Biochemist: The target is a polymer-forming cytoskeletal protein from Pseudomonas: MASYDIIDGVRVPGLTLTKNQVLHGTHRGSITVSGCSLVIRGTLQGSLSVENGGEVLIEGTQQGSTNVSGSSTVEISGKCQGSTNIGADSQVIIQPTGRLQGSMNNYGKLIIRGVFGGAYNGSGHTAVEGAGYIKEPRVENGVHYYEW

The starting design is a 94-residue minibinder: MKVEIDLDNPISIFKDGDTKLIEAFFTVTTDKGEFNGAINIFDDFVDVSIFKEAPDVTLTDSEKEEAFELAIKKAREIFPDEVPEGFVKFSVNQ

Predicted complex (target, then binder):
């Protein structure tokens, strides 16, 4: 397995979850959720990968890249910060209270009931529902600024 | 191996209260092909991700380490005062 983190100069392997879990407090490092569920009530500072029919609910904060593949689902009712990649058979749902702050590479399905702000790429399906919306950046010298 | 900032995507800066995120994209060019990635610079750590666009191409652990090191170096060249110590570096599955 090639995923790892460098935390205070020390190489730490990423954590793979195969049983349902709830994350409280702050976890510094990568987490892979494979074929099970994770509820993030605290903060994840690291990459999140969801695969093999995994299911993640972000009630707290995700800080890092989020990668969703293998018929997996991520729901965001809290805050997700960083780049997000959605595979062809996977989906991300930003619930009414949810905020996704960062780029989106969508090849699957994105449902926006809350707020998304960031660069958007991909050929996947995007739907804006209810009071959801896409935040526009202020652009200065080619740099995009998003204030939340 | 070569790492370049991807100019097809904008550099983005996100502010939410006291937190800041700087996001940039990069391309890794190797003998095996080209890979895309993202650098997410937070106040106290950095997330570097490489994502796969071609299913039949896999980087070795050594190639991933080289790509991550080059991506961090590029980030420091572009954002000299923004890349924090105590890095958190992650690879995305291939």
């Amino acid at each position: 397995m090639a995923s790892y983190d460098i935390i205070d100069g020390v190489r730490v392997p990423g954590l793979t979850l195969t049983k349902n879990q709830v994350l409280h407090g702050t976890h510094r490092g990568s987490i892979t959720v494979s074929g099970c569920s994770l509820v993030i009530r605290g903060t994840l500072q690291g990459s999140l990968s969801v695969e093999n029919g995994g299911e993640v609910l972000i009630e707290g904060t995700q800080q890092g890249s989020t990668n969703v593949s293998g018929s997996s689902t991520v729901e965001i009712s809290g805050k997700c910060q960083g780049s997000t990649n959605i595979g062809a058979d996977s989906q991300v749902i930003i619930q009414p209270t949810g905020r996704l702050q960062g780029s989106m590479n969508n090849y699957g399905k994105l449902i926006i009931r809350g707020v998304f702000g960031g660069a958007y790429n991909g050929s996947g399906h995007t739907a804006v529902e209810g009071a959801g919306y896409i935040k526009e950046p202020r652009v200065e010298n080619g740099v995009h600024y998003y204030e939340w | 191996m070569k790492v370049e900032i991807d100019l097809d995507n904008p550099i983005s800066i996100f502010k939410d209260g006291d937190t800041k995120l700087i996001e940039a994209f990069f391309t890794v060019t190797t003998d095996k092909g080209e890979f895309n990635g993202a650098i997410n610079i937070f106040d106290d750590f950095v997330d570097v991700s490489i994502f796969k666009e071609a299913p039949d191409v896999t980087l070795t652990d050594s190639e991933k380490e080289e790509a991550f090191e080059l991506a961090i170096k590029k980030a420091r060249e572009i954002f000299p005062d923004e890349v924090p110590e105590g890095f958190v570096k992650f690879s995305v599955n291939q």

Where do they meet?

Structural biologist: The binder's sheet covers a target face rich in glycine, serine and glutamine. Binder strand 2 pairs with target His144 through Trp148, and strand 6 with target Ile6. All structures and outcomes here are computed predictions, untested by experiment.

Biochemist: The first candidate has Phe45 to His, Ser49 to Asn and Val88 to Tyr. The original residues touch target Gln45 and Gln63, Ser65, and the Ile6 backbone, respectively. Is binding less effective?

Structural biologist: No, it is predicted to be more effective, so this becomes the parent. His45 adds a hydrogen bond to target Gln63's backbone, Asn49 bonds to target Ser83 and Asn85, and Tyr88 leans against Ile6. Any of these could contribute.

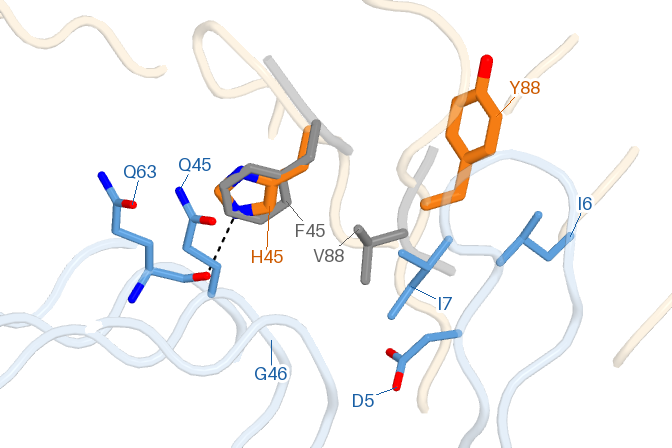
Phe45 to His and Val88 to Tyr near target Gln45, Gln63 and Ile6, with old side chains gray, new ones orange and target residues blue. Each close-up shows one of several predicted models, with close polar atoms joined by dashes; a bond that most other predictions lack is treated as absent in the text.

Biochemist: Loop residue Phe42 covers target Gln63, Gly64 and Gln81, while Asp47 hydrogen-bonds to target Ser65. Do Phe42 to Tyr and Asp47 to Leu affect binding at all?

Structural biologist: Not really, the prediction is neutral, and the parent stays. Leu47 trades those bonds for contact with target Gly46. Tyr42 may compensate by bonding to the Gly64 and Gln81 backbones.

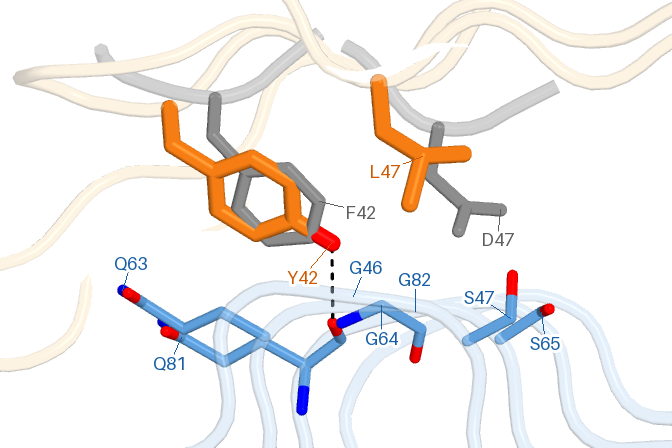
Phe42 to Tyr and Asp47 to Leu near target Gly64, Ser65 and Gln81.

Biochemist: How does Phe42 to His with Phe87 to Asp rank? Phe87, in strand 6, rests against target Ile7, Arg28 and Gln45.

Structural biologist: Above the parent in predicted binding, so both carry forward. Asp87 forms a salt bridge with Arg28, which plausibly outweighs repulsion from target Asp8. His42 retains contact with target Gln63 and Gln81.

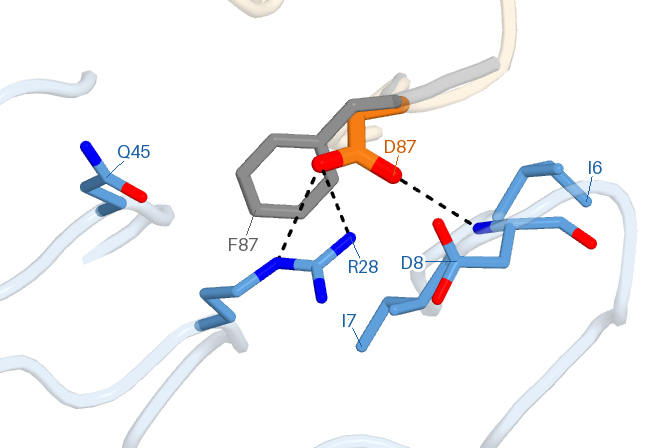
Phe87 to Asp near target Ile7, Asp8 and Arg28.

Biochemist: Would it bind better or worse after Asp44 to Thr and Asp87 to Gln? The aspartates engage target Gln45 and Arg28, respectively.

Structural biologist: Neither, it is expected to be similar, and the parent stands. Thr44 only grazes Gln45. Gln87 hydrogen-bonds to Arg28 and the Gln45 backbone, perhaps offsetting the lost salt bridge.

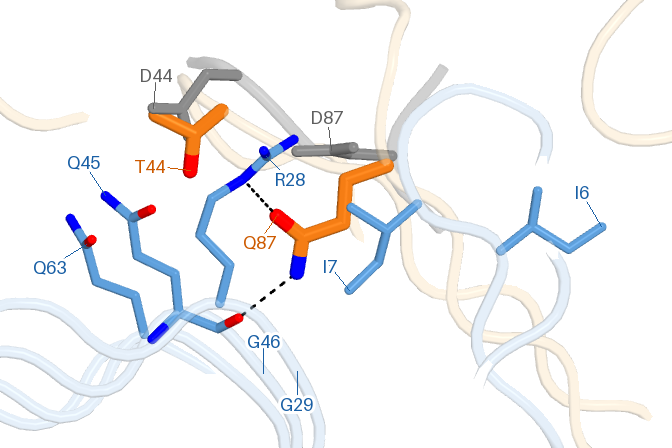
Asp87 to Gln and Asp44 to Thr near target Arg28 and Gln45.

Biochemist: Helix residue Glu65 meets target Tyr4 and Arg11, and Phe90 lies against target Tyr4 and Ile6. Do Glu65 to Asp and Phe90 to Leu strengthen the hold?

Structural biologist: No, modelled binding weakens, so both are dropped. Asp65 keeps the Arg11 salt bridge, while Leu90 loses Ile6 and a backbone bond to Tyr4. The contacts don't settle which substitution is responsible.

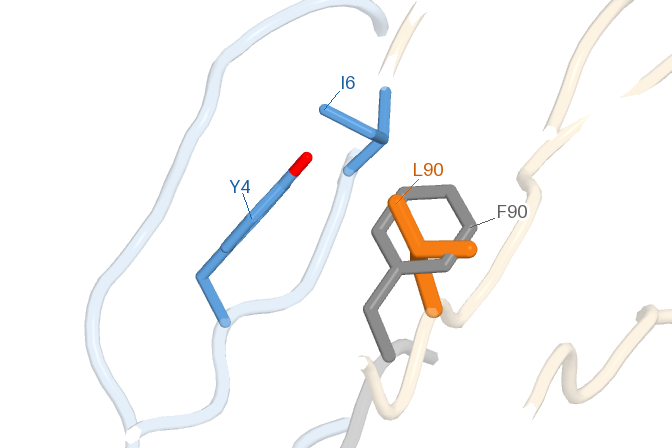
Phe90 to Leu beside target Tyr4 and Ile6.

Biochemist: Do Asp47 to Asn, Phe51 to Leu and Phe68 to Gly leave affinity intact? The old side chains touch target Gly64 and Ser65, Asn105, and Tyr4, respectively.

Structural biologist: No, predicted affinity drops, and the parent remains. Asn47 still makes hydrogen bonds, but Leu51 and Gly68 have no lasting contact. Lost packing may matter, and glycine may loosen the helix.

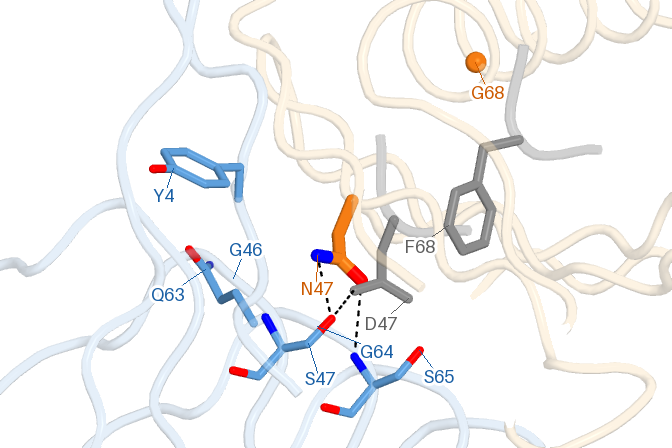
Asp47 to Asn and Phe68 to Gly near target Ser47, Ser65 and Tyr4.

Biochemist: His42 touches target Gln63 and Gln81, and Lys89 touches target Asp5, Gln45 and Gly46. Do His42 to Phe and Lys89 to Ser make the binder less effective?

Structural biologist: No, computed binding improves, making this the parent. Phe42 regains target Gly64, and Ser89 touches only Gly46. Phenylalanine may cover the exposed glycine better, or serine may fit more easily than lysine.

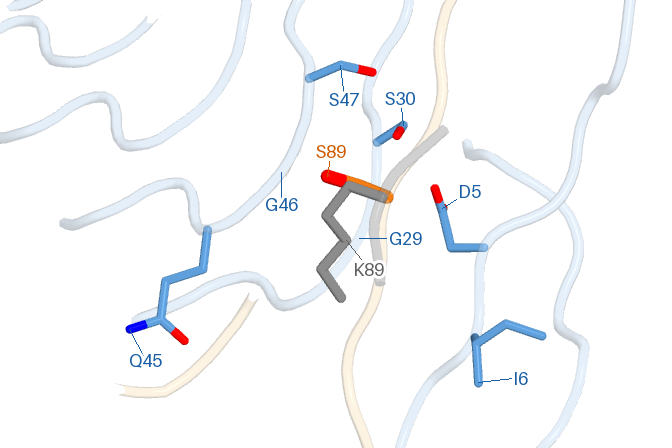
Lys89 to Ser near target Asp5, Gln45 and Gly46.

Biochemist: Pro10 sits against target His144, and Phe14 spans target Gln101, Gly102, Gly118, Tyr146 and Trp148. Do Pro10 to Ser and Phe14 to Leu change anything?

Structural biologist: Not really, predicted binding is similar, and neither is kept. Ser10 loses its contact, while Leu14 retains Gln101 and Trp148. The neighbouring backbone pairing may be enough to secure this edge.

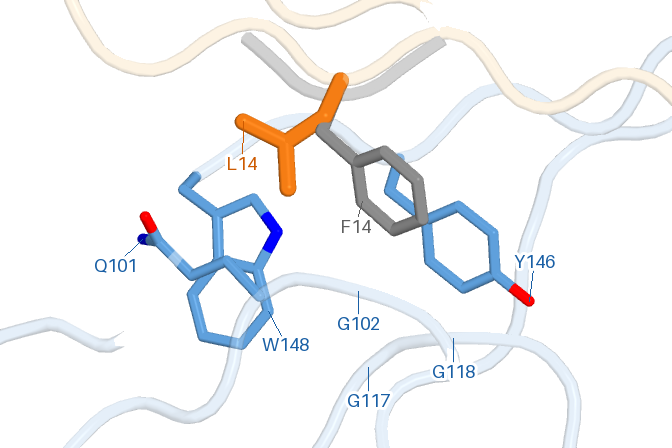
Phe14 to Leu near target Gln101, Tyr146 and Trp148.

Biochemist: Where does Glu23 to Asn with Phe90 to Ser rank? Glu23, in strand 3, hydrogen-bonds to target Ser103, and Phe90 covers target Tyr4 and Ile6.

Structural biologist: Level in the predictions, so the parent stays. Asn23 preserves the Ser103 bonds. Ser90 exchanges packing for hydrogen bonds, largely through its backbone, to target Tyr4, Asp5, Ser30 and Ser47, apparently an even trade.

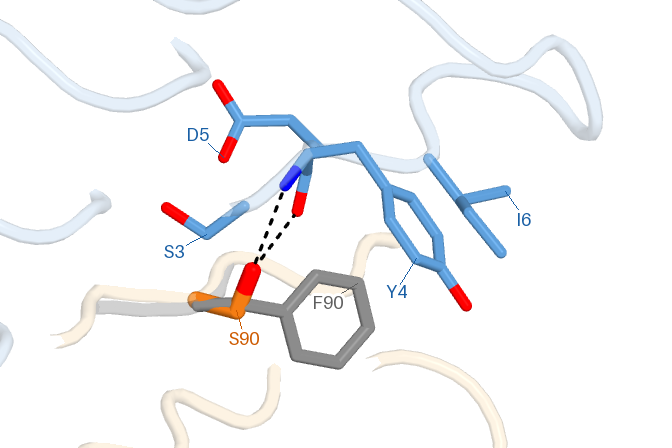
Phe90 to Ser near target Tyr4, Asp5 and Ile6.

Biochemist: Ile13 lies against target Val143 and Tyr145, and Glu65 pairs with target Arg11. Is binding better or worse after Ile13 to Lys and Glu65 to Lys?

Structural biologist: Neither, as modelled, so they aren't adopted. Lys13 keeps the packing and backbone bonds. Lys65 puts a positive charge beside Arg11, suggesting that salt bridge is dispensable.

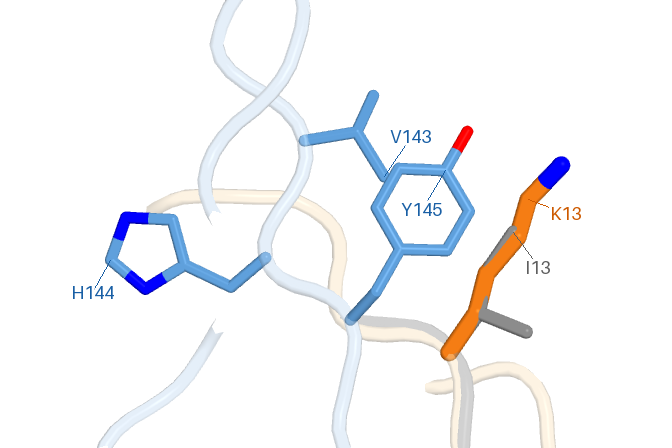
Ile13 to Lys beside target Val143, His144 and Tyr145.

Biochemist: Do Ala38 to Leu, Phe42 to Ile and Asp87 to Leu tighten the grip? Ala38 skims target Ser83, Phe42 covers target Gly64 and nearby glutamines, and Asp87 pairs with target Arg28.

Structural biologist: No, predicted binding stays about where it is, and the parent is retained. Leu38 reaches Ser83, Ile42 loses Gly64, and Leu87 contacts target Ile7 and Gln45. Packing and relief from target Asp8's charge may balance the missing salt bridge.

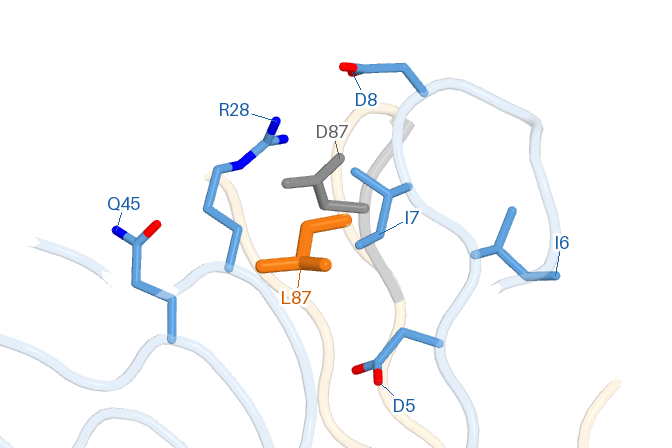
Asp87 to Leu near target Ile7, Arg28 and Gln45.

Biochemist: Asn40, in strand 4, bonds to target Ser83's side chain and backbone, and Phe90 touches target Tyr4 and Ile6. Does affinity survive Asn40 to Asp and Phe90 to Tyr?

Structural biologist: Yes, computed affinity is intact, though no better, so neither carries forward. Asp40 keeps only the backbone bond of that pair. Tyr90 preserves the packing and adds backbone bonds to target Asp5 and Ser47, possibly compensating.

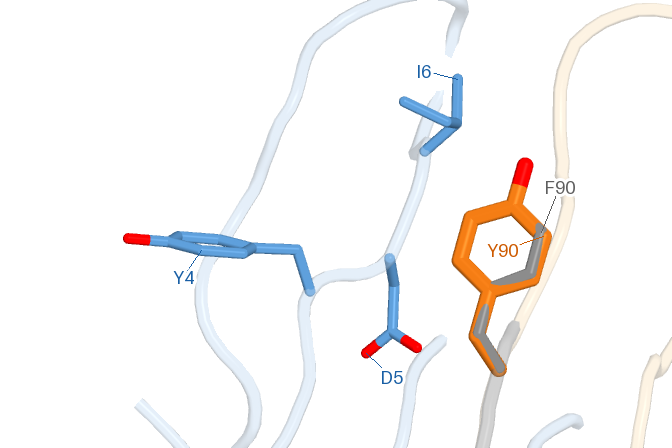
Phe90 to Tyr near target Tyr4, Asp5 and Ile6.

Biochemist: Lys15 pairs through its backbone with target Tyr146 and Trp148, as Gly86 does with target Asp8 and Gly9. Do Lys15 to Ile and Gly86 to Ser have any effect?

Structural biologist: Little is predicted, and the parent stands. Ile15 keeps its pairing and adds contact with target Glu147, perhaps making up for the backbone bonds lost at Ser86.

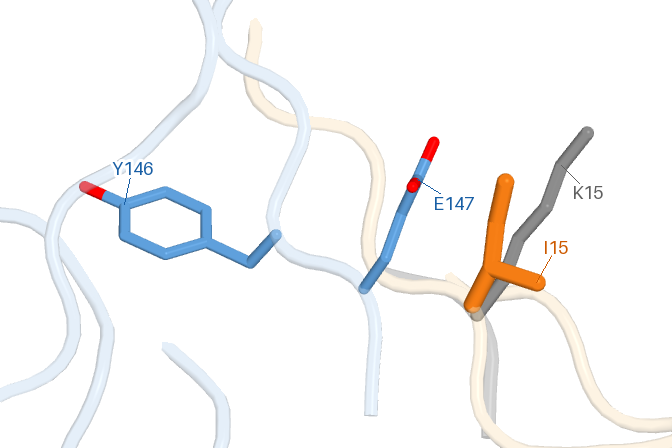
Lys15 to Ile beside target Tyr146 and Glu147.

Biochemist: How does a candidate with Ile13 to Leu, Lys15 to Phe and Phe68 to Ala rank? The first two positions pair with the target's terminal strand, and Phe68 touches target Ala2.

Structural biologist: Level with the parent in predicted binding, so none is kept. Ala68 loses contact, while Leu13 and Phe15 maintain the backbone pairing, which probably matters more than their side chains.

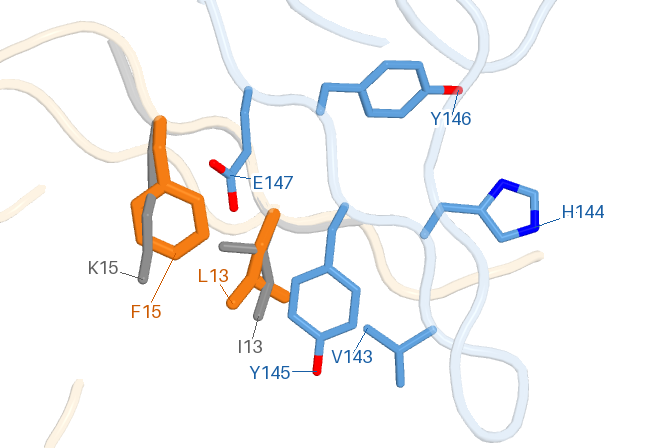
Ile13 to Leu and Lys15 to Phe along target Val143 through Glu147.

Biochemist: Would binding be better or worse with Ile13 to Leu, Asn40 to Ser and Ser89 to Thr? The parent's residues touch target Val143 and Tyr145, Gly82 and Ser83, and Gly46, respectively.

Structural biologist: Neither, it is expected to match the parent, which stays. Leu13 loses Val143 and Ser40 loses the Ser83 bonds. Thr89 adds contacts with target Asp5 and Gly29, which may compensate.

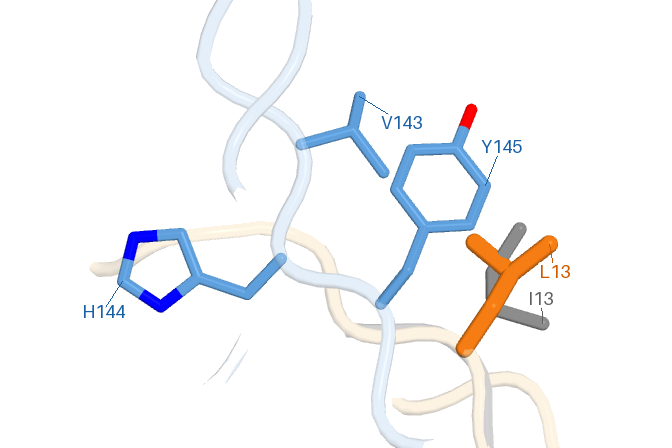
Ile13 to Leu beside target Val143, His144 and Tyr145.

Biochemist: Which design is best overall?

Structural biologist: The one carrying His45, Asn49, Asp87, Tyr88 and Ser89, with Phe42 restored. Its predicted binding is far better than the start's, and its interface is confidently modelled: MKVEIDLDNPISIFKDGDTKLIEAFFTVTTDKGEFNGAINIFDDHVDVNIFKEAPDVTLTDSEKEEAFELAIKKAREIFPDEVPEGDYSFSVNQ

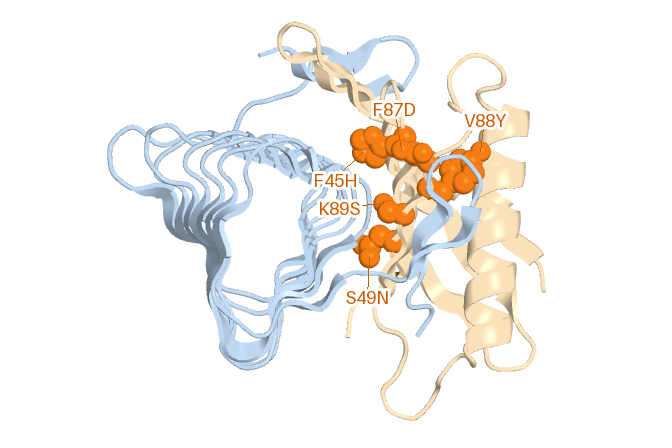
The final complex, with the target pale blue, the binder pale orange and side chains that differ from the start as orange spheres.

Biochemist: So what does this target want?

Structural biologist: The predictions favor backbone pairing at both edges, through binder positions 11, 13 and 15, and 86 and 88. Positions 13 and 15 accept varied side chains. Between the edges, they favor Phe42 over target Gly64 and hydrogen-bonding residues such as His45 and Asn49 against the polar face. Strand 6 does well with Asp87 near target Arg28, aromatic Tyr88 on target Ile6 and a small residue at 89. These substitutions come in groups, so none earns sole credit, and the salt bridges at binder positions 65 and 87 look replaceable.

The combinations to avoid in the binder are Asp65 with Leu90, and Asn47 with Leu51 and Gly68, the latter removing two aromatic contacts and putting glycine in a helix.